Client: The most distinctive feature of this site is an arginine in a target loop, with a proline just before it and a phenylalanine just after. The target is AmmeMemoRadiSam system protein A, and the binder is a minibinder of 67 residues.
Target sequence: MSLTEKDKQFLLKLSRKALEHILKTGEELSVKDSDIPKKYKEKKATFVTLTNNGALRGCIGKLVPQIELYRDIIENTYSAAFNDPRFPQLTKEELDGIRIEISILSEPKAYKRTSPEALIEFLSKDKPGVILEMGFHSATYLPQVWEEVDNPEEFLSSLCLKAGLPQDMWKKENVKISTYSVMKFKEK
Starting binder sequence: MYTEEEYKIIAELFKLAYSMPTEEFIEKFKEIYERLKREGYSKEFLEFAIRIYFLLLKLAEKGEPVI

Folding the sequences together gives this model.
């Protein structure tokens, strides 16, 4: 999906309006589908991140496209403000310090494995979001985790641990690896 | 390496970090760490748990999402 700066500003303003609506009414913003440009009705997975004076204040989203882009942003704005278990419900007093960042995820692509070494080389080039799956074990890291875990072996090992697996399990053929990219844009 | 139970303990740390405020997670980790000491887990595993704990504190600053 290709977005212009005008598109990005439209989506950020929609999220801001949703945030203001939550604080005024306590309810998720409802908009008429017919009032939304068709471009924003494609199904997309998004994350909405709220910061308060630079510090994380909420971050909720989806890995898999389920609903239209504009609806997903509204829903995730509500949840980041009110339903992130790491934070209390957002207050009106906090609003002036809040900044909104929207992340739009590409559809995950399965990585076709040839060897552990090839996987390491692949991840080193792009530093993508990674989904790791084995049976009912599943976990993901967004691309931003590379800033803290920039060694691919450590990245994959800790992702296994997050999924409840031994740290070297990513070397096994029966572990599925998928990757995705993230388009981010934020309020000034 | 570590036992299946030890890996379950590490996975639980990840779950706790994503499910509560950081200050509460810090207190929960202290309780878990003292329990692991009392139950006789190896020095090697205890040090590993501490390394995962510090990783989770760093990830909390980066805004890993709740899904």
């Amino acid at each position: 999906m290709s977005l212009t700066e005008k598109d990005k500003q439209f989506l950020l303003k929609l999220s801001r309006k949703a945030l203001e609506h939550i604080l005024k009414t306590g309810e998720e913003l409802s908009v008429k589908d017919s009032d939304i440009p068709k471009k924003y009705k494609e199904k997309k997975a998004t994350f909405v991140t709220l910061t308060n004076n630079g510090a994380l204040r909420g971050c909720i989203g989806k890995l898999v496209p389920q609903i239209e882009l504009y609806r997903d942003i509204i829903e995730n704005t509500y949840s980041a403000a009110f339903n992130d278990p790491r934070f209390p419900q957002l207050t009106k007093e906090e609003l002036d310090g809040i900044r909104i960042e929207i992340s739009i995820l590409s559809e995950p692509k399965a990585y076709k494995r040839t060897s552990p070494e090839a996987l390491i080389e692949f991840l080193s080039k792009d530093k993508p979001g990674v989904i790791l799956e084995m049976g009912f074990h599943s976990a993901t890291y967004l691309p931003q985790v590379w800033e803290e875990v920039d060694n691919p072996e450590e990245f994959l090992s800790s992702l296994c641990l997050k999924a409840g697996l031994p740290q070297d399990m990513w070397k096994k053929e029966n572990v599925k690896i998928s990757t995705y990219s993230v388009m981010k844009f934020k309020e000034k | 390496m570590y036992t299946e139970e030890e890996y379950k303990i590490i996975a639980e740390l990840f779950k706790l970090a994503y499910s509560m405020p950081t200050e509460e997670f810090i207190e929960k980790f202290k309780e878990i760490y003292e329990r692991l000491k009392r139950e006789g887990y190896s020095k090697e595993f205890l040090e590993f748990a501490i390394r995962i704990y510090f990783l989770l504190l760093k990830l909390a600053e980066k805004g890993e999402p709740v899904i």
Which arginine is it, and what lies around it?

Consultant: It is the target's Arg86. Near it are the target's strand residues Phe47, Cys59, Ile60 and Tyr141, which offer mostly nonpolar surface. One target helix carries the acidic pair Glu147 and Glu148; another carries Ser158, Leu161 and Lys162, followed by a loop with Leu165, Pro166 and Gln167. The binder's helix 1 lies against that second helix and its loop, its helix 3 covers Tyr141 and Val145, and its C-terminal tail runs along the strands to Arg86. The structures and rankings discussed here are all computed, and only experiments could confirm the binding they suggest. The starting design is the first reference.

Client: Take binder helix 3 first. What does Phe48 to Trp do?

Consultant: It ranks worse in the predictions, so the reference keeps Phe48. Phe48 rests against the target's Leu161, and Trp48 does the same. The listed contacts do not explain the drop; the larger ring may simply fit less well here.

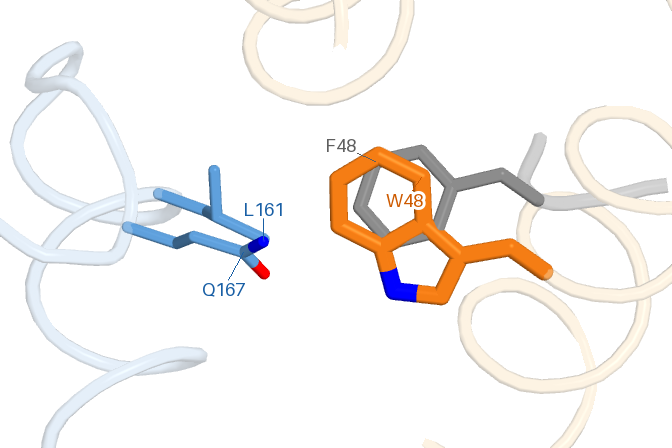
Close-up of Phe48 to Trp, with the old side chain in gray, the new one in orange and the target's Leu161 and Gln167 in blue. Dashes in these pictures mark polar contacts in a single prediction; the text follows the consensus of the predictions, so the two can differ.

Client: Next, the binder's C-terminal loop: Val66 to Ile.

Consultant: The two rank about level, and Val66 stays. Val66 pairs backbone to backbone with the target's Cys59 and sits against Ile60, Pro85 and Arg86. Ile66 keeps all of that and adds a backbone hydrogen bond with Gly61, while the binder's Lys62 loses its backbone hydrogen bond to the target's Gln144. A likely reading is that one nonpolar side chain replaces another of similar size, with a small gain and a small loss.

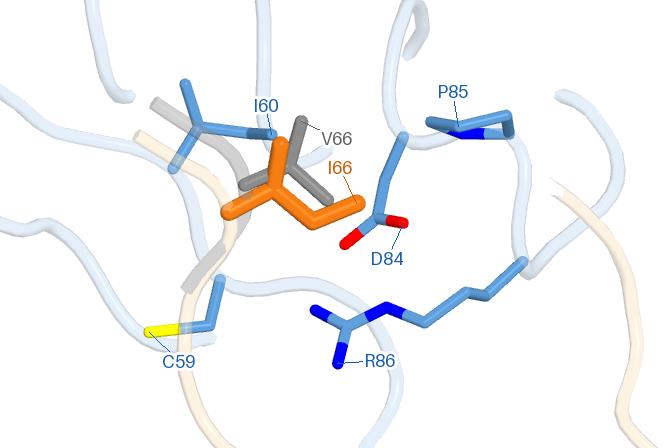
Close-up of Val66 to Ile, with the target's Cys59, Ile60, Asp84, Pro85 and Arg86.

Client: And two changes together, Phe48 to Lys in helix 3 and Val66 to Asn in the loop?

Consultant: The pair ranks about the same as the reference, and neither change is carried forward. Both new side chains lack any lasting contact with the target, so Phe48's hold on Leu161 and everything Val66 did are gone. Elsewhere, the binder's Tyr2 reaches Leu161, Leu55 reaches Val149 and Glu64 reaches Tyr141, while Tyr7 lets go of Leu161. These new contacts may offset the losses, but the trial cannot say what either change does alone.

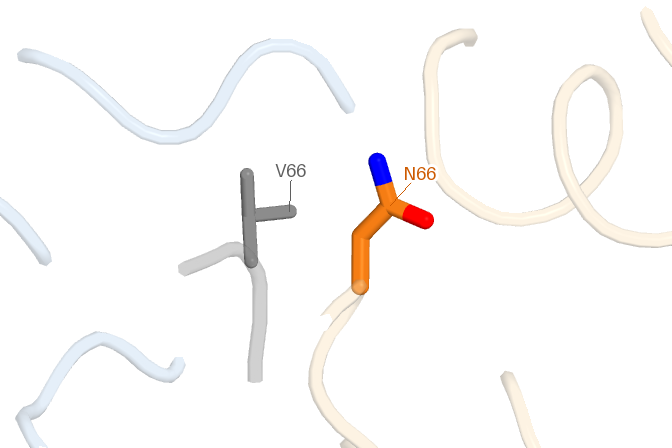
Close-up of Val66 to Asn, with the old binder laid onto the new pose and no target residue close enough to be drawn.

Client: Another pair: Phe14 to Tyr in helix 1, with Glu64 to Gln in the C-terminal loop.

Consultant: Together they rank worse, and the reference is unchanged. Tyr14 holds Phe14's place against the target's Leu161 and Lys162, and its side chain adds hydrogen bonds to Ser158. Glu64 starts with a salt bridge to the target's Lys162, a side-chain hydrogen bond to the backbone of Leu142 and a backbone hydrogen bond to Arg86; Gln64 only grazes this area. Val66 also loses its pairing with Cys59 and its contact with Arg86. Gln is neutral and cannot form a salt bridge, which may matter, but the blame cannot be divided between the two changes.

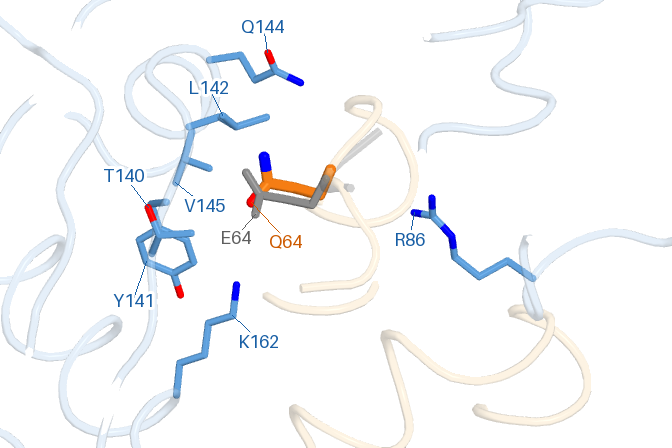
Close-up of Glu64 to Gln, with the target's Arg86, Thr140, Tyr141, Leu142, Gln144, Val145 and Lys162.

Client: What about Tyr7 to Ser in helix 1 together with Leu59 to Ala in helix 3?

Consultant: That pair ranks far worse, and the reference stands. Tyr7 covers the target's Leu161, Leu165 and Pro166, whereas Ser7 only brushes Leu161. Leu59 sits on Tyr141 and Val145, and Ala59 makes no lasting contact. The binder also shifts on the target, with Tyr18 leaving Lys162 and Pro21 leaving Arg86. Two sizeable nonpolar surfaces shrink at once, a plausible cause, though their shares cannot be separated.

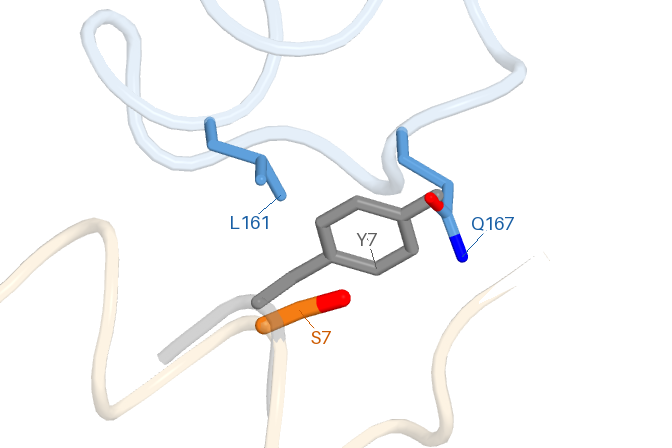
Close-up of Tyr7 to Ser, with the old binder laid onto the new pose and the target's Leu161 and Gln167.

Client: Then Tyr7 to Trp, paired with Phe48 to Tyr.

Consultant: This pair ranks better, so both changes are carried forward and the design bearing them becomes the reference. Trp7 keeps Tyr7's contacts with Leu161, Leu165 and Pro166 and adds the target's Gly164. Tyr48 stays on Leu161, as Phe48 did. There are costs: Glu64 loses its salt bridge with Lys162, and Gly63 its backbone hydrogen bond to Gln144. The broader aromatic surface at position 7 may help, but the changes came together, so neither can be credited alone.

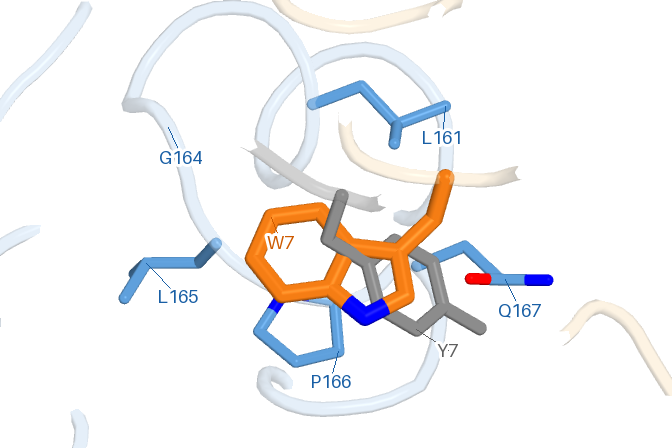
Close-up of Tyr7 to Trp, with the target's Leu161, Gly164, Leu165, Pro166 and Gln167.

Client: Against that reference, how does Ile67 to Val fare at the end of the binder?

Consultant: It ranks about the same, and Ile67 remains. Ile67 sits on the target's Phe47 and Leu63, and its backbone bonds to Lys162. Val67 retains all this and gains backbone pairing with Thr140. Both side chains are nonpolar and branched, which probably makes them near equivalents here.

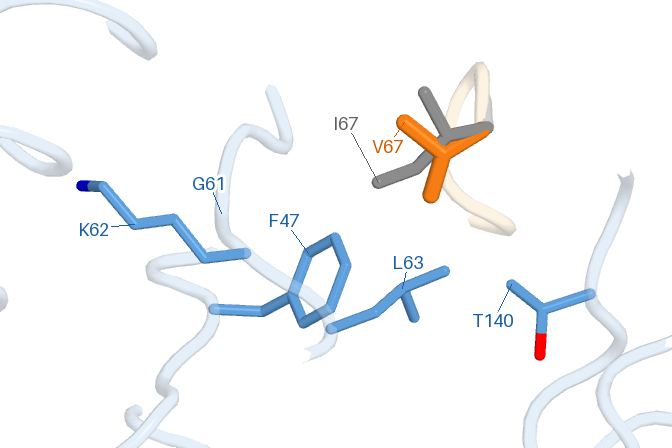
Close-up of Ile67 to Val, with the target's Phe47, Gly61, Lys62, Leu63 and Thr140.

Client: Leu55 to Ala, in helix 3?

Consultant: It ranks far worse, and Leu55 stays. In the reference, Leu55 rests against the target's Val149. With Ala55 the prediction no longer settles on a trustworthy arrangement, so there are no new contacts to interpret. Ala offers much less nonpolar surface than Leu, which may contribute, but the loss of one neighbour hardly accounts for so large a drop.

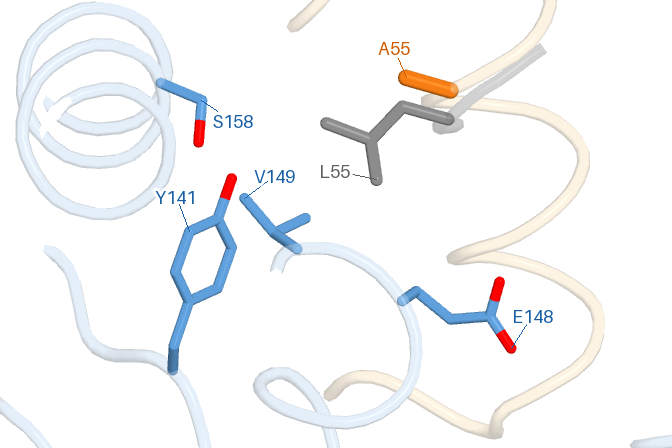
Close-up of Leu55 to Ala, with the target's Tyr141, Glu148, Val149 and Ser158.

Client: And Ile10 to Gly, in the middle of helix 1?

Consultant: It ranks better, and Gly10 joins Trp7 and Tyr48 in the new reference. That is surprising on its face, since Ile10 sits on the target's Leu161 and Gly10 scarcely meets it. Trp7 also gives up Leu161 and Gly164, though it keeps Leu165 and Pro166. In return, Tyr48 moves from Leu161 to Gln167, which it both touches and hydrogen-bonds, and Tyr2 reaches Gln167 too. Tyr can hydrogen-bond to a polar Gln, so this new grouping may be part of the gain; the contacts do not settle it.

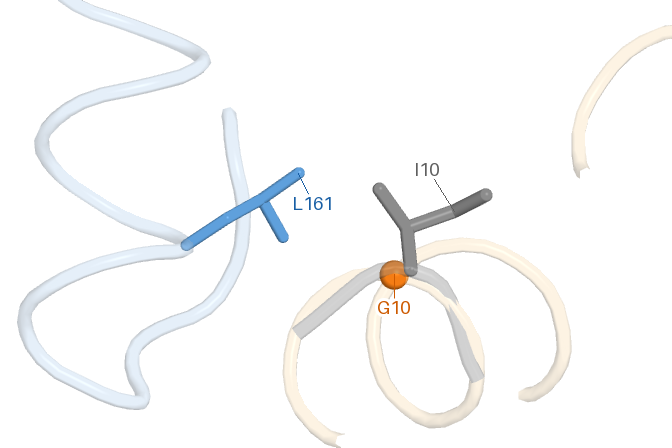
Close-up of Ile10 to Gly, with the target's Leu161.

Client: Now Lys62 to Arg, in the loop after helix 3.

Consultant: There is no real difference in rank, and Lys62 is kept. Lys62 forms salt bridges with the target's Glu147 and Glu148 and lies against Glu148. Arg62 makes the same salt bridges and touches both acids. The shared positive charge is the likely reason that either residue serves.

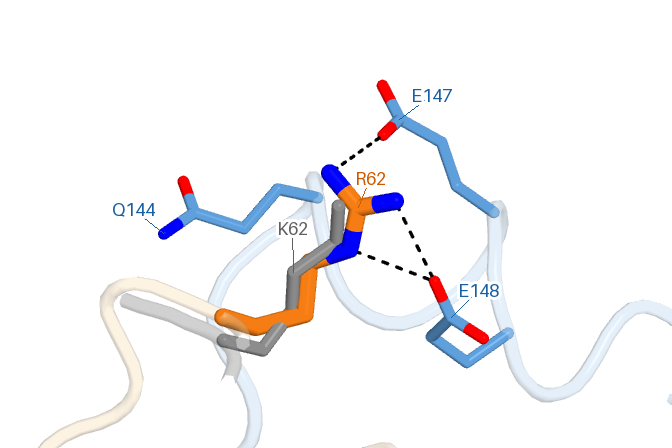
Close-up of Lys62 to Arg, with the target's Gln144, Glu147 and Glu148.

Client: Phe14 to Arg in helix 1, with Ala60 to Leu in helix 3?

Consultant: The combination ranks far worse, and neither change is kept. Phe14 lies against the target's Ser158, Leu161 and Lys162, while Ala60 just grazes Leu56. With both changed, no dependable binding arrangement is predicted, so the new contacts are unknown. Arg14 would bring positive charge towards Lys162, which is also positive, a possible problem; Leu60 could equally be at fault.

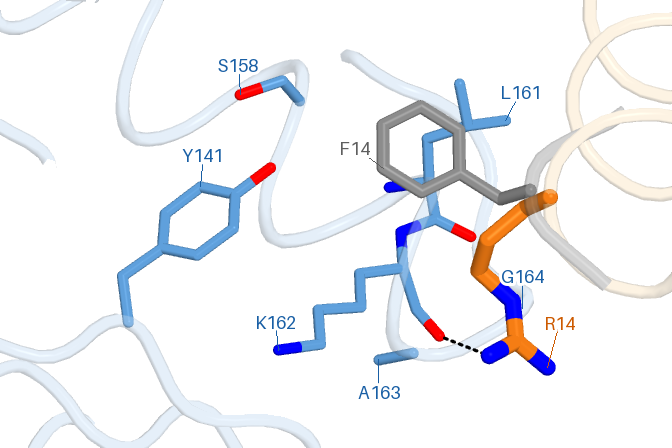
Close-up of Phe14 to Arg, with the target's Tyr141, Ser158, Leu161, Lys162, Ala163 and Gly164.

Client: Does Ile67 to Val behave differently now that the reference carries Gly10?

Consultant: No, it again ranks about equal, and Ile67 stays. In this reference Ile67 already pairs with Thr140 through its backbone, besides bonding to Lys162 and touching Phe47 and Leu63. Val67 keeps everything except the contact with Leu63. Val is slightly smaller, which may explain that loss, and the predicted ranking hardly notices it.

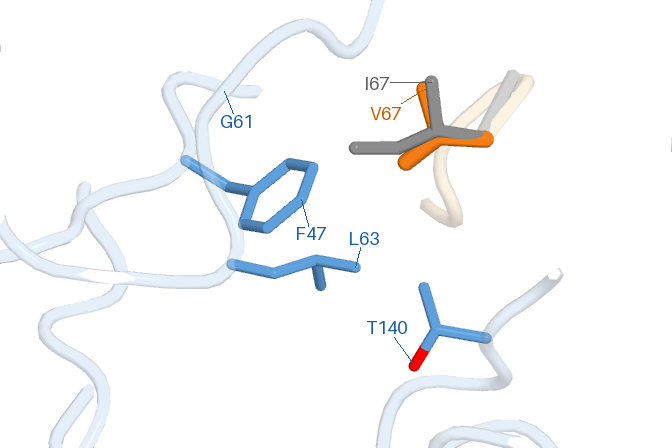
Close-up of Ile67 to Val on the reference carrying Gly10, with the target's Phe47, Gly61, Leu63 and Thr140.

Client: Ala17 to Trp, further along helix 1?

Consultant: It ranks worse, and Ala17 remains. Ala17 only skims the target's Arg86, and Trp17 does no more despite its size. Meanwhile Val66 loses its contact with Arg86, and the binder's Glu61 ends up near the target's Glu148, like charge beside like. The large ring seems to bring bulk without a useful new contact.

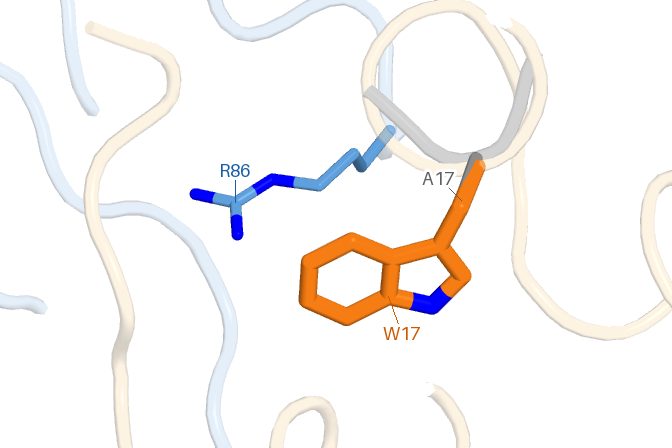
Close-up of Ala17 to Trp, with the target's Arg86.

Client: Glu64 to Asp, in the C-terminal loop?

Consultant: It ranks on a par with the reference, which keeps Glu64. In this reference Glu64 again has its salt bridge with the target's Lys162, along with a backbone hydrogen bond to Arg86 and contact with Val145. Asp64 preserves them all and adds Tyr141, while the neighbouring Pro65 loses Cys59. Keeping the negative charge probably matters more here than the slightly shorter side chain.

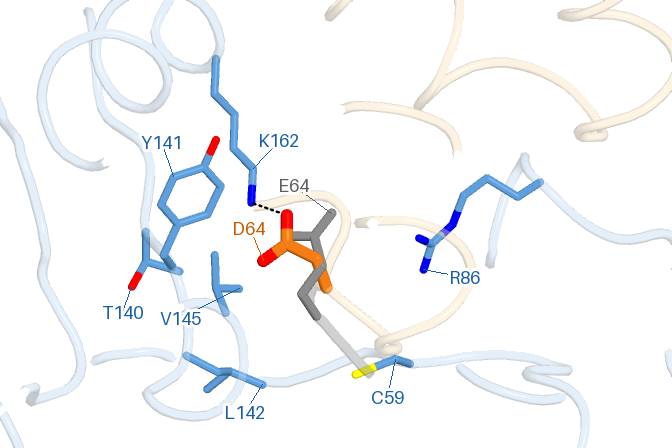
Close-up of Glu64 to Asp, with the target's Cys59, Arg86, Thr140, Tyr141, Leu142, Val145 and Lys162.

Client: And Glu61 to Asp, at the end of helix 3?

Consultant: It ranks about the same, and Glu61 stays. Glu61 scarcely meets the target's Leu56, and Asp61 has no lasting contact at all. With so little at stake before the change, a neutral result is unsurprising.

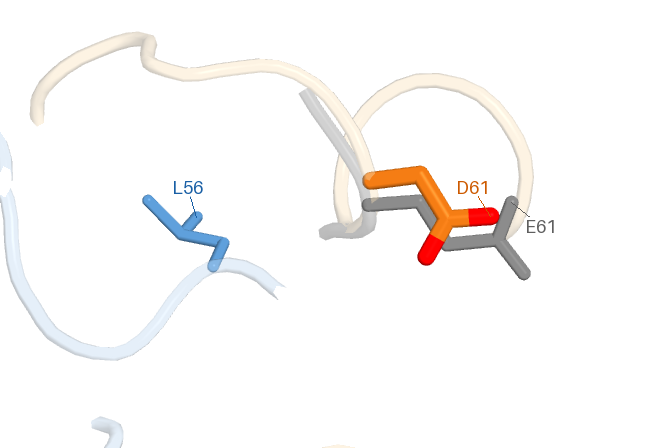
Close-up of Glu61 to Asp, with the target's Leu56.

Client: Which design stands as the best overall, and how does it compare with the start?

Consultant: The one carrying Tyr7 to Trp, Phe48 to Tyr and Ile10 to Gly. It ranks far better than the starting design, with a confidently predicted interface.
Final binder sequence: MYTEEEWKIGAELFKLAYSMPTEEFIEKFKEIYERLKREGYSKEFLEYAIRIYFLLLKLAEKGEPVI

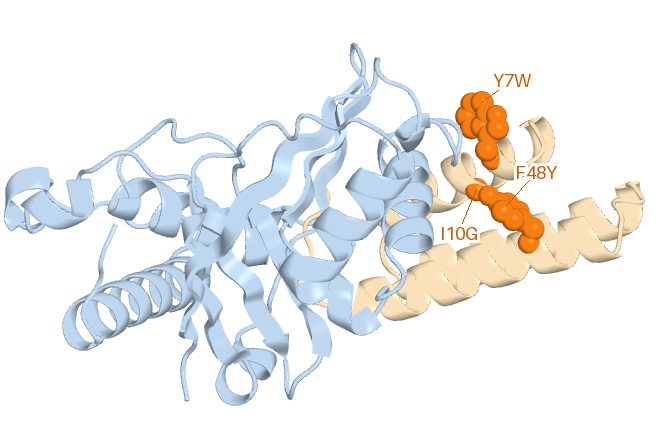
The whole final complex, with the target in pale blue, the binder in pale orange and the side chains that differ from the start as orange spheres.

Client: What, then, does this target want from a binder?

Consultant: The predictions favor a nonpolar, partly aromatic face on the binder's helices. Position 7 suits a large aromatic beside the target's Leu165 and Pro166, though both of its trials were paired. Phe14 is worth keeping against Leu161 and Lys162, with the same caution. Leu55 has the clearest case, since shrinking it alone is severely penalized; Leu59 is probably valuable too. At position 48, Tyr works alongside Trp7 and can meet Gln167, while Trp alone did worse. Position 10 favors Gly over Ile, so more contact is not always better.

In the tail, position 62 wants a positive charge for Glu147 and Glu148, and position 64 is best left negative near Lys162 and Arg86. Position 67 accepts Ile or Val against Phe47, and position 66 accepts Val or Ile beside Arg86. What to avoid is bulk at position 17, small side chains at position 55 and, more tentatively, positive charge at position 14.